# Mutating a nanobody against a fungal inhibitor I9 domain

A tyrosine sits on a strand just ahead of a short loop of aspartate, serine, valine and leucine. It marks the site explored here on an inhibitor I9 domain-containing protein from Agaricomycetes. The binder is a nanobody of 124 residues.

Target sequence: MSTQSTACIVVFKDHATQDQIDRYAEQINGGGGAVTARYDSVLKGFAATLTASQLQSFQGDDIIQYIEPDQVITIAPPGSDVQ

Starting nanobody: QVQLQESGGGLVQAGGSLRLSCAASGRTFGIIIVGWFRQAPGKEREFVATVTVSSGRTVYADFVKGRFTLSRDNAKNMVYLQMNSLKPEDTAVYYCGALVRDYDGDEYTANEYWGQGTQVTVSS

Modelled complex:
């Protein structure tokens, strides 16, 4: 079982429908990850924490343009004084 | 929380070049993704180019075909779009857009911010 999840930005291709994107969000929320924010103007996609198996599985899906690890989530914002 | 201001638009002949600039101010340390979008009259806004701040990953729309280059100056909070080999169909209002993490919320969230746009007109 995966005990590690990764904060990611999931970006869909231009032709992805809202129904398709919603299905991914449901899989993530139901499968041990969490969708934390949705985007529908700057990009089609969402921020989510993904399990290792979700991350591996989704990278093979045709409808996904890319998945980008969001390293800022695990480190204090740039320019802040991390104590 | 983030303000975006575009500049560098103008009138140029086909085959020419322009460099667009986007100045970001405010809580810019939260920017996750930033880039350029365009909207021609009577059309929907469309993606042109974006960069993910943490990785430097840059993605371009298919119509760009190597003609545009996105770059950043993090120290000055500037994002640039170098547009070469311009065509009349590139005529549009170009917008800087950003996805920005909201550190003031109760949960980690992100919001979308837009500039006011800069007009690019390419004459034949």
């Amino acid at each position: 079982m995966s005990t590690q999840s990764t904060a990611c930005i999931v970006v869909f291709k231009d032709h992805a429908t809202q129904d398709q994107i919603d299905r991914y969000a449901e899989q993530i929320n139901g499968g041990g990850g969490a969708v934390t924010a949705r985007y529908d103007s700057v990009l089609k996609g969402f921020a989510a924490t993904l399990t290792a198996s979700q991350l591996q599985s989704f990278q093979g899906d045709d409808i996904i343009q890319y998945i980008e690890p969001d390293q800022v989530i695990t480190i204090a914002p740039p320019g802040s004084d991390v104590q | 929380q983030v303000q975006l201001q575009e500049s560098g638009g103008g009138l140029v002949q086909a085959g020419g070049s322009l460099r667009l600039s986007c100045a970001a101010s405010g809580r810019t340390f939260g920017i996750i993704i930033v880039g350029w979008f365009r909207q021609a009259p009577g059309k929907e806004r469309e993606f042109v180019a974006t960069v993910t701040v943490s990785s430097g990953r840059t993605v371009y729309a298919d119509f760009v075909k190597g003609r545009f280059t996105l770059s950043r100056d993090n120290a000055k909070n500037m994002v640039y779009l170098q547009m070469n080999s311009l065509k009349p169909e590139d005529t549009a209002v170009y917008y800087c857009g950003a996805l920005v993490r909201d550190y003031d919320g109760d949960e980690y969230t992100a919001n979308e911010y837009w500039g006011q746009g800069t007009q690019v007109t390419v004459s034949s």

Every structure and outcome below comes from computation, and no affinity has been measured. Each design is compared with the template, the best design up to that point, beginning with the starting nanobody, which has no reliably modelled pose. Mutations are always in the binder, and numbering runs sequentially along each chain rather than by an antibody scheme.

## Tyr103→Met

Tyr103 lies in CDR3, with no dependable contacts to go on. How does the Tyr103→Met design compare with the template in affinity?

The prediction is a close match, so the template stays. Met103 forms no lasting contact with the target, which may be why little changes.

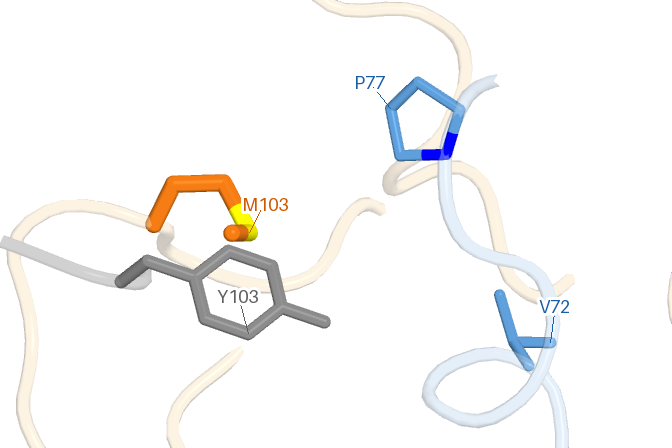
Tyr103→Met near target Val72 and Pro77, with the old side chain gray, the new one orange and target residues blue. Each close-up shows one of several predicted models, with close polar atoms joined by dashes; the text goes by what most predictions agree on, which may be fewer bonds.

## Leu99→Ile

The partners of Leu99, also in CDR3, are likewise uncertain. If Leu99→Ile were the only difference, would binding remain the same?

Yes, it is predicted to stay about level, and the mutation is not kept. Ile99 rests against target Tyr39, Val42 and Leu43. That hydrophobic patch suits an aliphatic side chain, but exchanging one isomer for another apparently adds little.

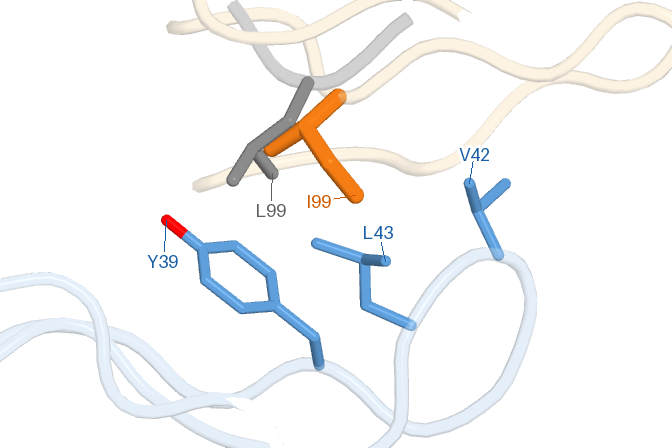
Leu99→Ile with target Tyr39, Val42 and Leu43.

## Thr52→Asn and Glu112→Met

Neither Thr52 in CDR2 nor Glu112 in CDR3 can be placed reliably against the target. What is the verdict on Thr52→Asn with Glu112→Met?

Beneficial, by prediction, and this design becomes the template. Asn52 hydrogen-bonds to target Glu68, while Met112 lies against target Asp40. An amide is a natural partner for a carboxylate, but either mutation could be responsible.

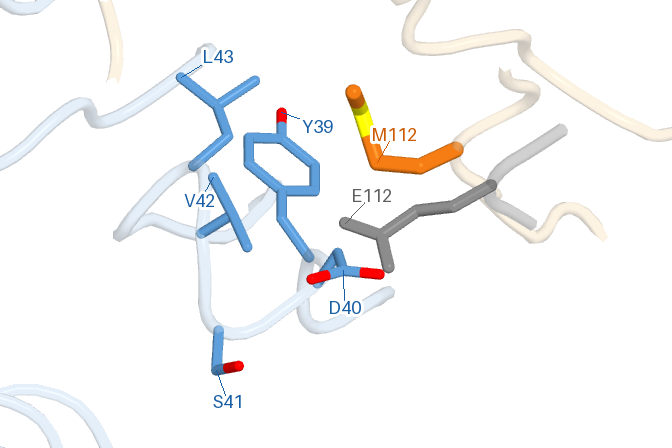
Glu112→Met beside the target stretch from Tyr39 to Leu43.

## Ile33→Trp and Leu99→Val

Ile33 in CDR1 now touches target Leu43, and Leu99 touches target Tyr39 and Leu43. How would you describe the impact of Ile33→Trp with Leu99→Val?

Strongly negative in the model, so the template stands. The binder no longer settles into a credible pose. A bulky indole and a shortened side chain may both disturb the fit around target Leu43.

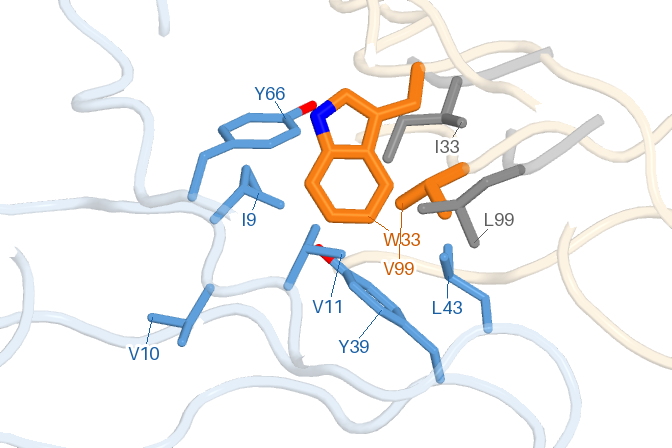
Ile33→Trp and Leu99→Val with target Ile9, Val10, Val11, Tyr39, Leu43 and Tyr66.

## Arg57→Phe, Leu99→Tyr and Tyr108→Asp

Arg57 in CDR2 lies against target Tyr66 and forms a salt bridge with target Glu68. Leu99 meets target Tyr39 and Leu43, and Tyr108 in CDR3 grazes target Thr36. I need a binder at least as good as the template: does mutating them to Phe, Tyr and Asp, respectively, clear that bar?

No, it is predicted to fall far short and is dropped. No reliable pose emerges. Phenylalanine cannot form the salt bridge and tyrosine may crowd the hydrophobic patch, though the causes cannot be separated.

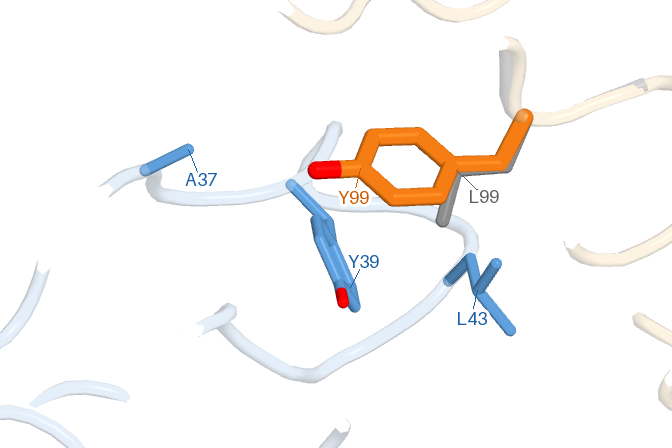
Leu99→Tyr, with the variant laid onto the earlier design's pose, near target Ala37, Tyr39 and Leu43.

## Ala110→Asp

Ala110 in CDR3 sits against target Tyr39. Does Ala110→Asp make the nanobody a weaker binder?

No, a stronger one is predicted, and it becomes the template. The pose shifts, and Asp110 contacts target Ala37 as well as Tyr39. The gain belongs to this mutation alone, perhaps because a small polar side chain fits well beside the tyrosine.

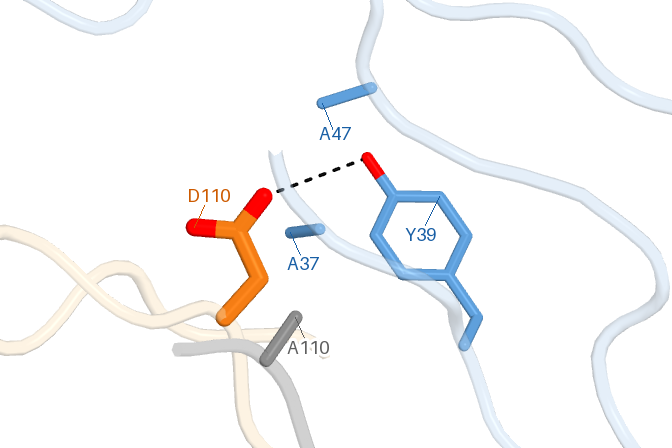
Ala110→Asp with target Ala37, Tyr39 and Ala47.

## Asn52→Phe, Ser55→Tyr and Tyr103→Val

In CDR2, Asn52 now touches target Tyr66 and Ser55 touches target Glu68, while Tyr103 has no stable partner. How does a design with Asn52→Phe, Ser55→Tyr and Tyr103→Val compare with the template?

Its predicted binding is far poorer, and it is set aside. Phe52 reaches target Ile9, Val11 and Tyr66, Tyr55 meets target Glu68 and Pro69, and Val103 stays free. However, the binder moves: Leu99 loses target Leu43, and Met112 loses target Asp40 and Leu43. The new rings may gain their contacts at CDR3's expense.

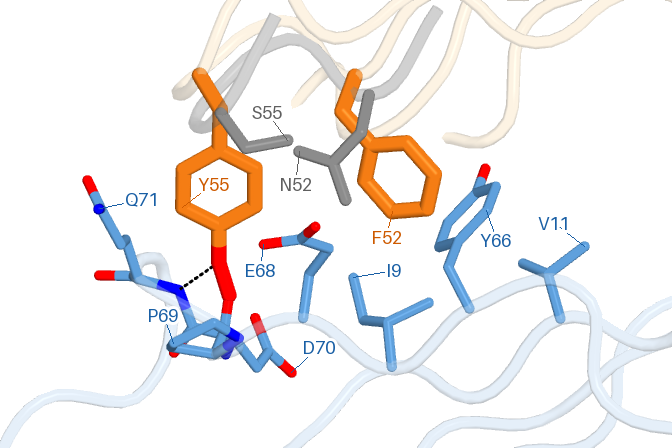
Asn52→Phe and Ser55→Tyr with target Ile9, Val11, Tyr66 and Glu68 through Gln71.

## Phe29→Ser, Asp104→Tyr and Met112→Glu

Phe29 in CDR1 and Asp104 in CDR3 make no persistent contacts, while Met112 touches target Asp40 and Leu43. With Phe29→Ser, Asp104→Tyr and Met112→Glu as the only differences, would binding remain the same?

No, it is predicted to increase greatly, and this design becomes the template. Ser29 brushes target Pro77, Pro78 and Ser80, and Tyr104 stays free. The restored Glu112 nestles against target Tyr39, Ser41 and Val42 and hydrogen-bonds to the target backbone from Asp40 through Leu43.

The pose shifts too. Binder Ile33 trades target Leu43 for Ile9, and framework Phe47 gains target Gln65 and a backbone hydrogen bond to target Asp14. Binder Arg45 and Arg57 leave target Val42 and Tyr66, respectively.

A carboxylate cupped by backbone amides plausibly outweighs repulsion from target Asp40. Yet the starting nanobody also has Glu112, so the surrounding mutations evidently matter.

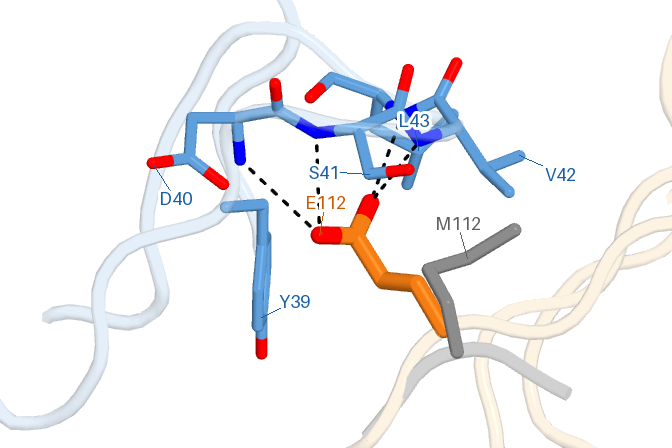
Met112→Glu beside target Tyr39, Asp40, Ser41, Val42 and Leu43.

## Arg101→Val

Arg101 in CDR3 forms a salt bridge with target Asp70. What is the verdict on Arg101→Val?

Severely detrimental, according to the prediction, so arginine stays. Val101 holds no contact, and binder Tyr108 loses target Val72. The long, positive side chain probably both pairs with the aspartate and steadies CDR3.

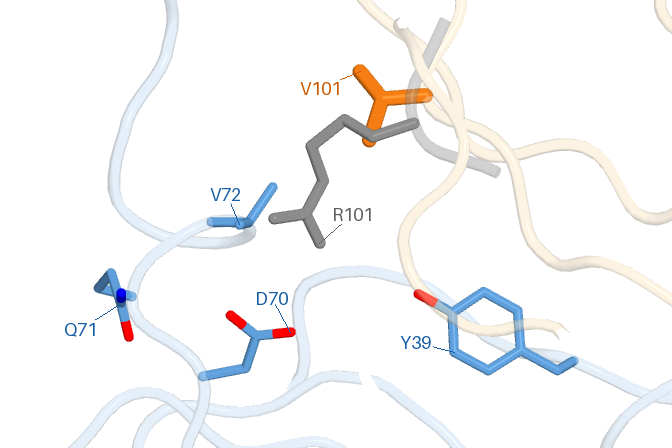
Arg101→Val with target Tyr39, Asp70, Gln71 and Val72.

## Ile32→Tyr and Tyr103→Met

Ile32 in CDR1 rests on target Ile9. Tyr103 now hydrogen-bonds to the backbone of target Ile73 and lies against target Ala76 and Pro77. How would you describe the impact of Ile32→Tyr with Tyr103→Met?

Very negative by computation, and neither is kept. Tyr32 retains target Ile9 and adds a hydrogen bond to target Asp70, but Met103 only skims target Val72. Methionine made no clear difference in the starting nanobody; here the tyrosine has contacts to lose, although Tyr32 may share the blame.

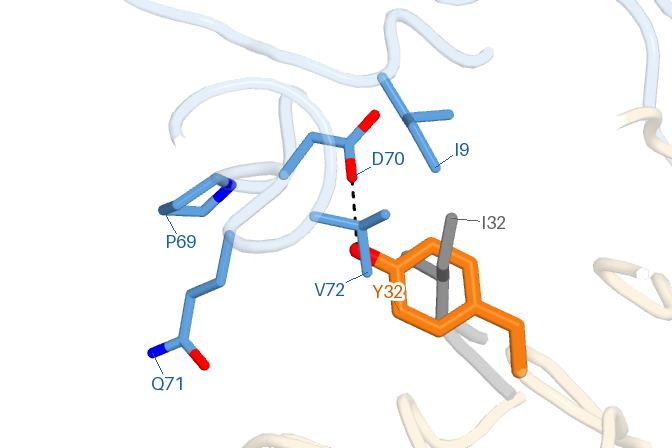
Ile32→Tyr with target Ile9 and Pro69 through Val72.

## Gly97→Tyr

Gly97, at the base of CDR3, lightly touches target Val42. Is the Gly97→Tyr design at least as good as the template?

No, it falls well below in predicted binding and is discarded. The model finds no convincing pose, possibly because there is no room for a ring here.

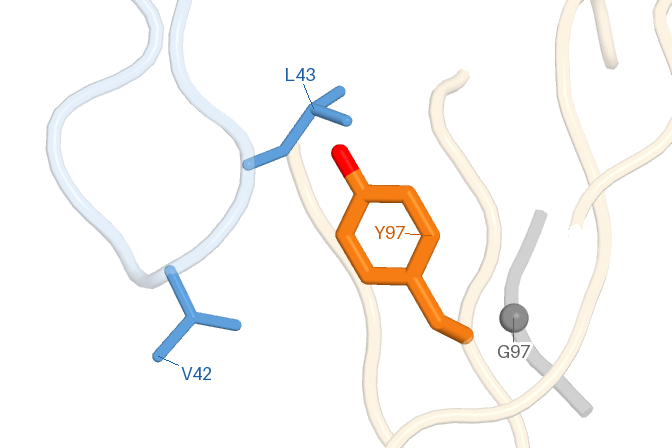
Gly97→Tyr near target Val42 and Leu43.

## Ser29→Tyr, Asn52→Thr and Asp110→Phe

Ser29 brushes target Pro77, Pro78 and Ser80, Asn52 grazes target Glu68 and Pro69, and Asp110 now hydrogen-bonds to target Tyr39. Do Ser29→Tyr, Asn52→Thr and Asp110→Phe make a weaker binder?

Yes, much weaker in prediction, so the template holds. Tyr29 meets target Pro78, Thr52 meets target Glu68, and Phe110 covers target Ala37, Tyr39 and Ala47. In the shifted pose, binder Ser55 hydrogen-bonds to target Glu68 and Tyr103 loses target Ala76. Giving up the hydrogen bond to target Tyr39 is one plausible cost.

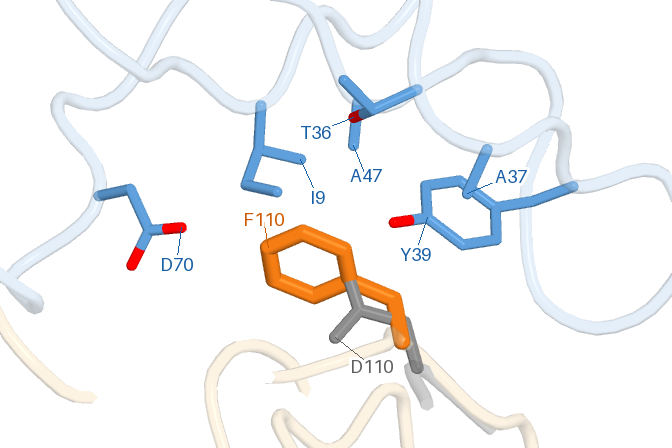
Asp110→Phe with target Ile9, Thr36, Ala37, Tyr39, Ala47 and Asp70.

## Thr50→Val and Arg101→Asn

Thr50 in CDR2 hydrogen-bonds to target Tyr66, and Arg101 pairs with target Asp70. How does Thr50→Val with Arg101→Asn compare with the template?

It is predicted to trail far behind and goes no further. No dependable pose remains. Valine lacks threonine's hydroxyl and asparagine lacks arginine's charge; the earlier Arg101→Val result suggests that the latter loss could suffice.

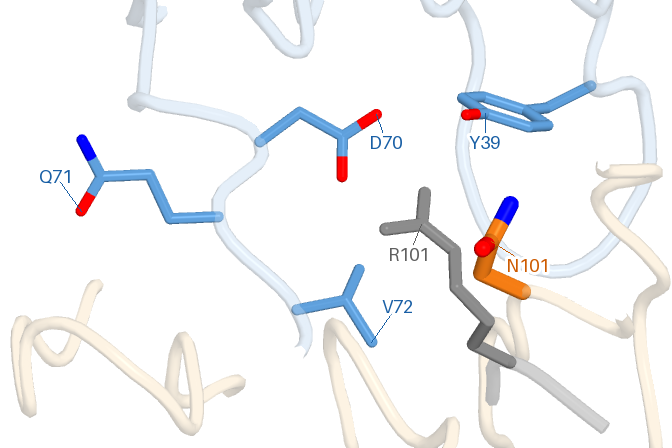
Arg101→Asn with target Tyr39, Asp70, Gln71 and Val72.

## Gly105→Thr and Tyr113→Trp

In CDR3, Gly105 skims target Ala76, Asp81 and Val82, and Tyr113 skims target Val42. Would binding remain the same with Gly105→Thr and Tyr113→Trp?

No, it is expected to drop sharply, and both are rejected. Thr105 has no lasting contact, while Trp113 still only brushes target Val42. Binder Phe47 loses its hydrogen bond to target Asp14, and Tyr103 loses target Ala76. The loop may need glycine's flexibility, but the local contacts explain little.

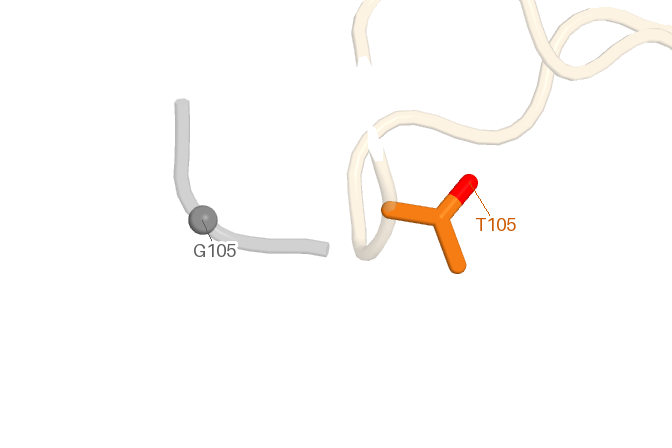
Gly105→Thr, with the old binder laid onto the new pose and no target residue near enough to draw.

## Arg57→Lys

Arg57 lies against target Glu68 in a salt bridge. What is the verdict on Arg57→Lys?

Roughly neutral in the model, so the template keeps arginine. Lys57 preserves the salt bridge, binder Ser55 gains a hydrogen bond to target Glu68, and Tyr103 slips off target Ala76 and Pro77. Either positive side chain seems to serve.

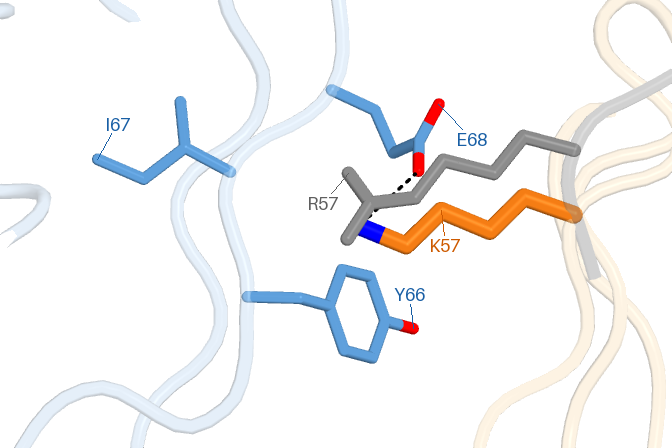
Arg57→Lys with target Tyr66, Ile67 and Glu68.

## Ala98→Leu

Ala98 in CDR3 makes only glancing contact with target Val42. How would you describe the impact of Ala98→Leu?

The computed effect is heavily negative, and alanine stays. Leu98 gets no better hold on target Val42, and the binder shifts. Its Ile33 returns from target Ile9 to Leu43, and Phe47 loses target Asp14 and Gln65, while Arg57 and Val59 pick up target Tyr66 and Gln65, respectively. The extra bulk probably pushes the binder into a poorer seating.

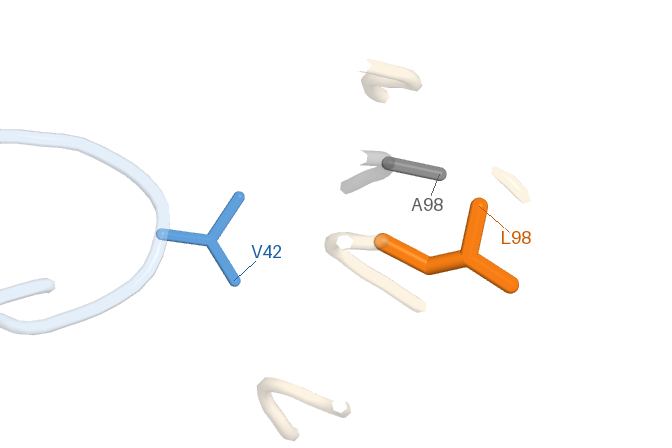
Ala98→Leu near target Val42.

## Leu99→Ile and Glu112→Asp

Leu99 touches target Tyr39 and Leu43, and Glu112 bonds to the target backbone from Asp40 through Leu43. Does Leu99→Ile with Glu112→Asp at least match the template?

No, it is predicted to miss by a wide margin and is not adopted. Ile99 adds target Val42, but Asp112 hydrogen-bonds only to target Ser41 while remaining near the like charge of target Asp40. The pose shifts much as with Ala98→Leu. Aspartate looks too short for the loop, though Ile99 has not been tested alone on this template.

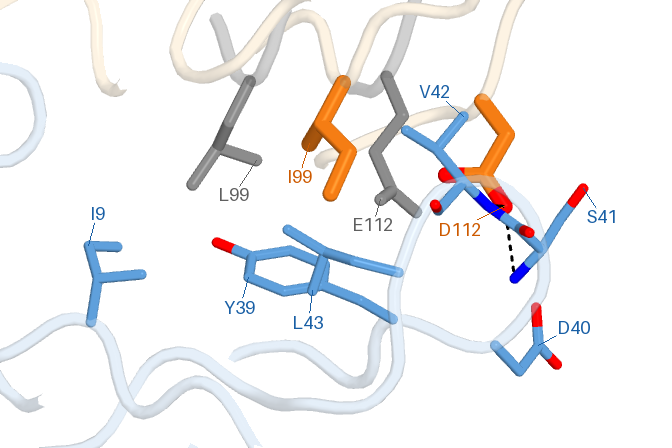
Glu112→Asp and Leu99→Ile with target Ile9 and Tyr39 through Leu43.

## Ser29→Asp and Asn111→Tyr

Ser29 lightly touches target Pro77, Pro78 and Ser80, while Asn111 in CDR3 has no regular partner. Do Ser29→Asp and Asn111→Tyr weaken the binder?

Yes, predicted binding is weaker, and the template remains. Neither new residue engages the target, while binder Tyr103 and Tyr108 lose target Ala76 and Val72, respectively. The effect seems indirect, and the contacts do not reveal its source.

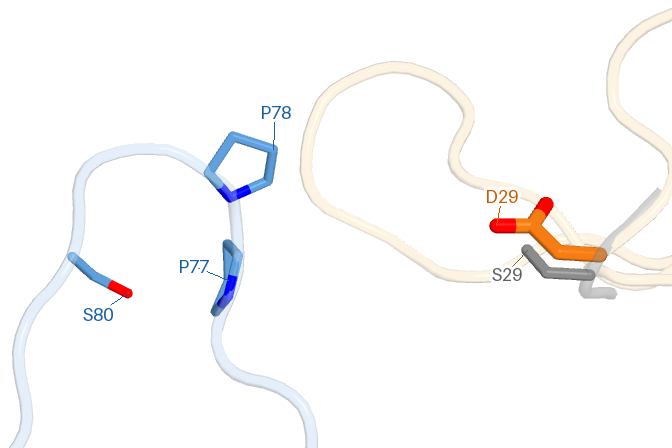
Ser29→Asp near target Pro77, Pro78 and Ser80.

## What this target wants

The best design overall carries Phe29→Ser, Thr52→Asn, Asp104→Tyr and Ala110→Asp, with position 112 back at glutamate. It has a confidently modelled interface and is predicted to bind far better than the starting nanobody.

Final nanobody: QVQLQESGGGLVQAGGSLRLSCAASGRTSGIIIVGWFRQAPGKEREFVATVNVSSGRTVYADFVKGRFTLSRDNAKNMVYLQMNSLKPEDTAVYYCGALVRDYYGDEYTDNEYWGQGTQVTVSS

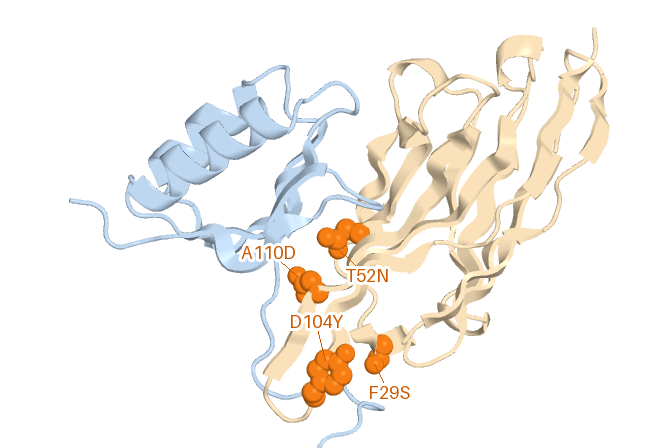
The whole final complex, with the target pale blue, the binder pale orange and side chains that differ from the start as orange spheres.

The predictions favor positive charges facing the target's acidic residues: Arg101 for target Asp70, and arginine or lysine at binder position 57 for target Glu68. They favor Asp110 beside target Tyr39 and, in this setting, the longer Glu112 reaching into the target loop from Asp40 to Leu43. Single mutations support the choices at 57, 101 and 110; the case for 112 rests on combined ones.

Hydrophobic contacts surround these anchors. Binder Leu99 meets target Tyr39 and Leu43, Ile32 and Ile33 meet target Ile9, and framework Phe37 and Trp114 meet target Val42. Binder Phe47, Val59 and the hydrogen-bonding Thr50 surround target Tyr66, while Tyr103 and Tyr108 hold the target stretch from Val72 to Pro77.

The predictions disfavor enlarging binder Gly97 or Ala98 and removing the charge at 101. Designs that put new aromatic rings into CDR1 or CDR2 also fare poorly in the model, even when they gain local contacts, though those rings always arrive with other mutations.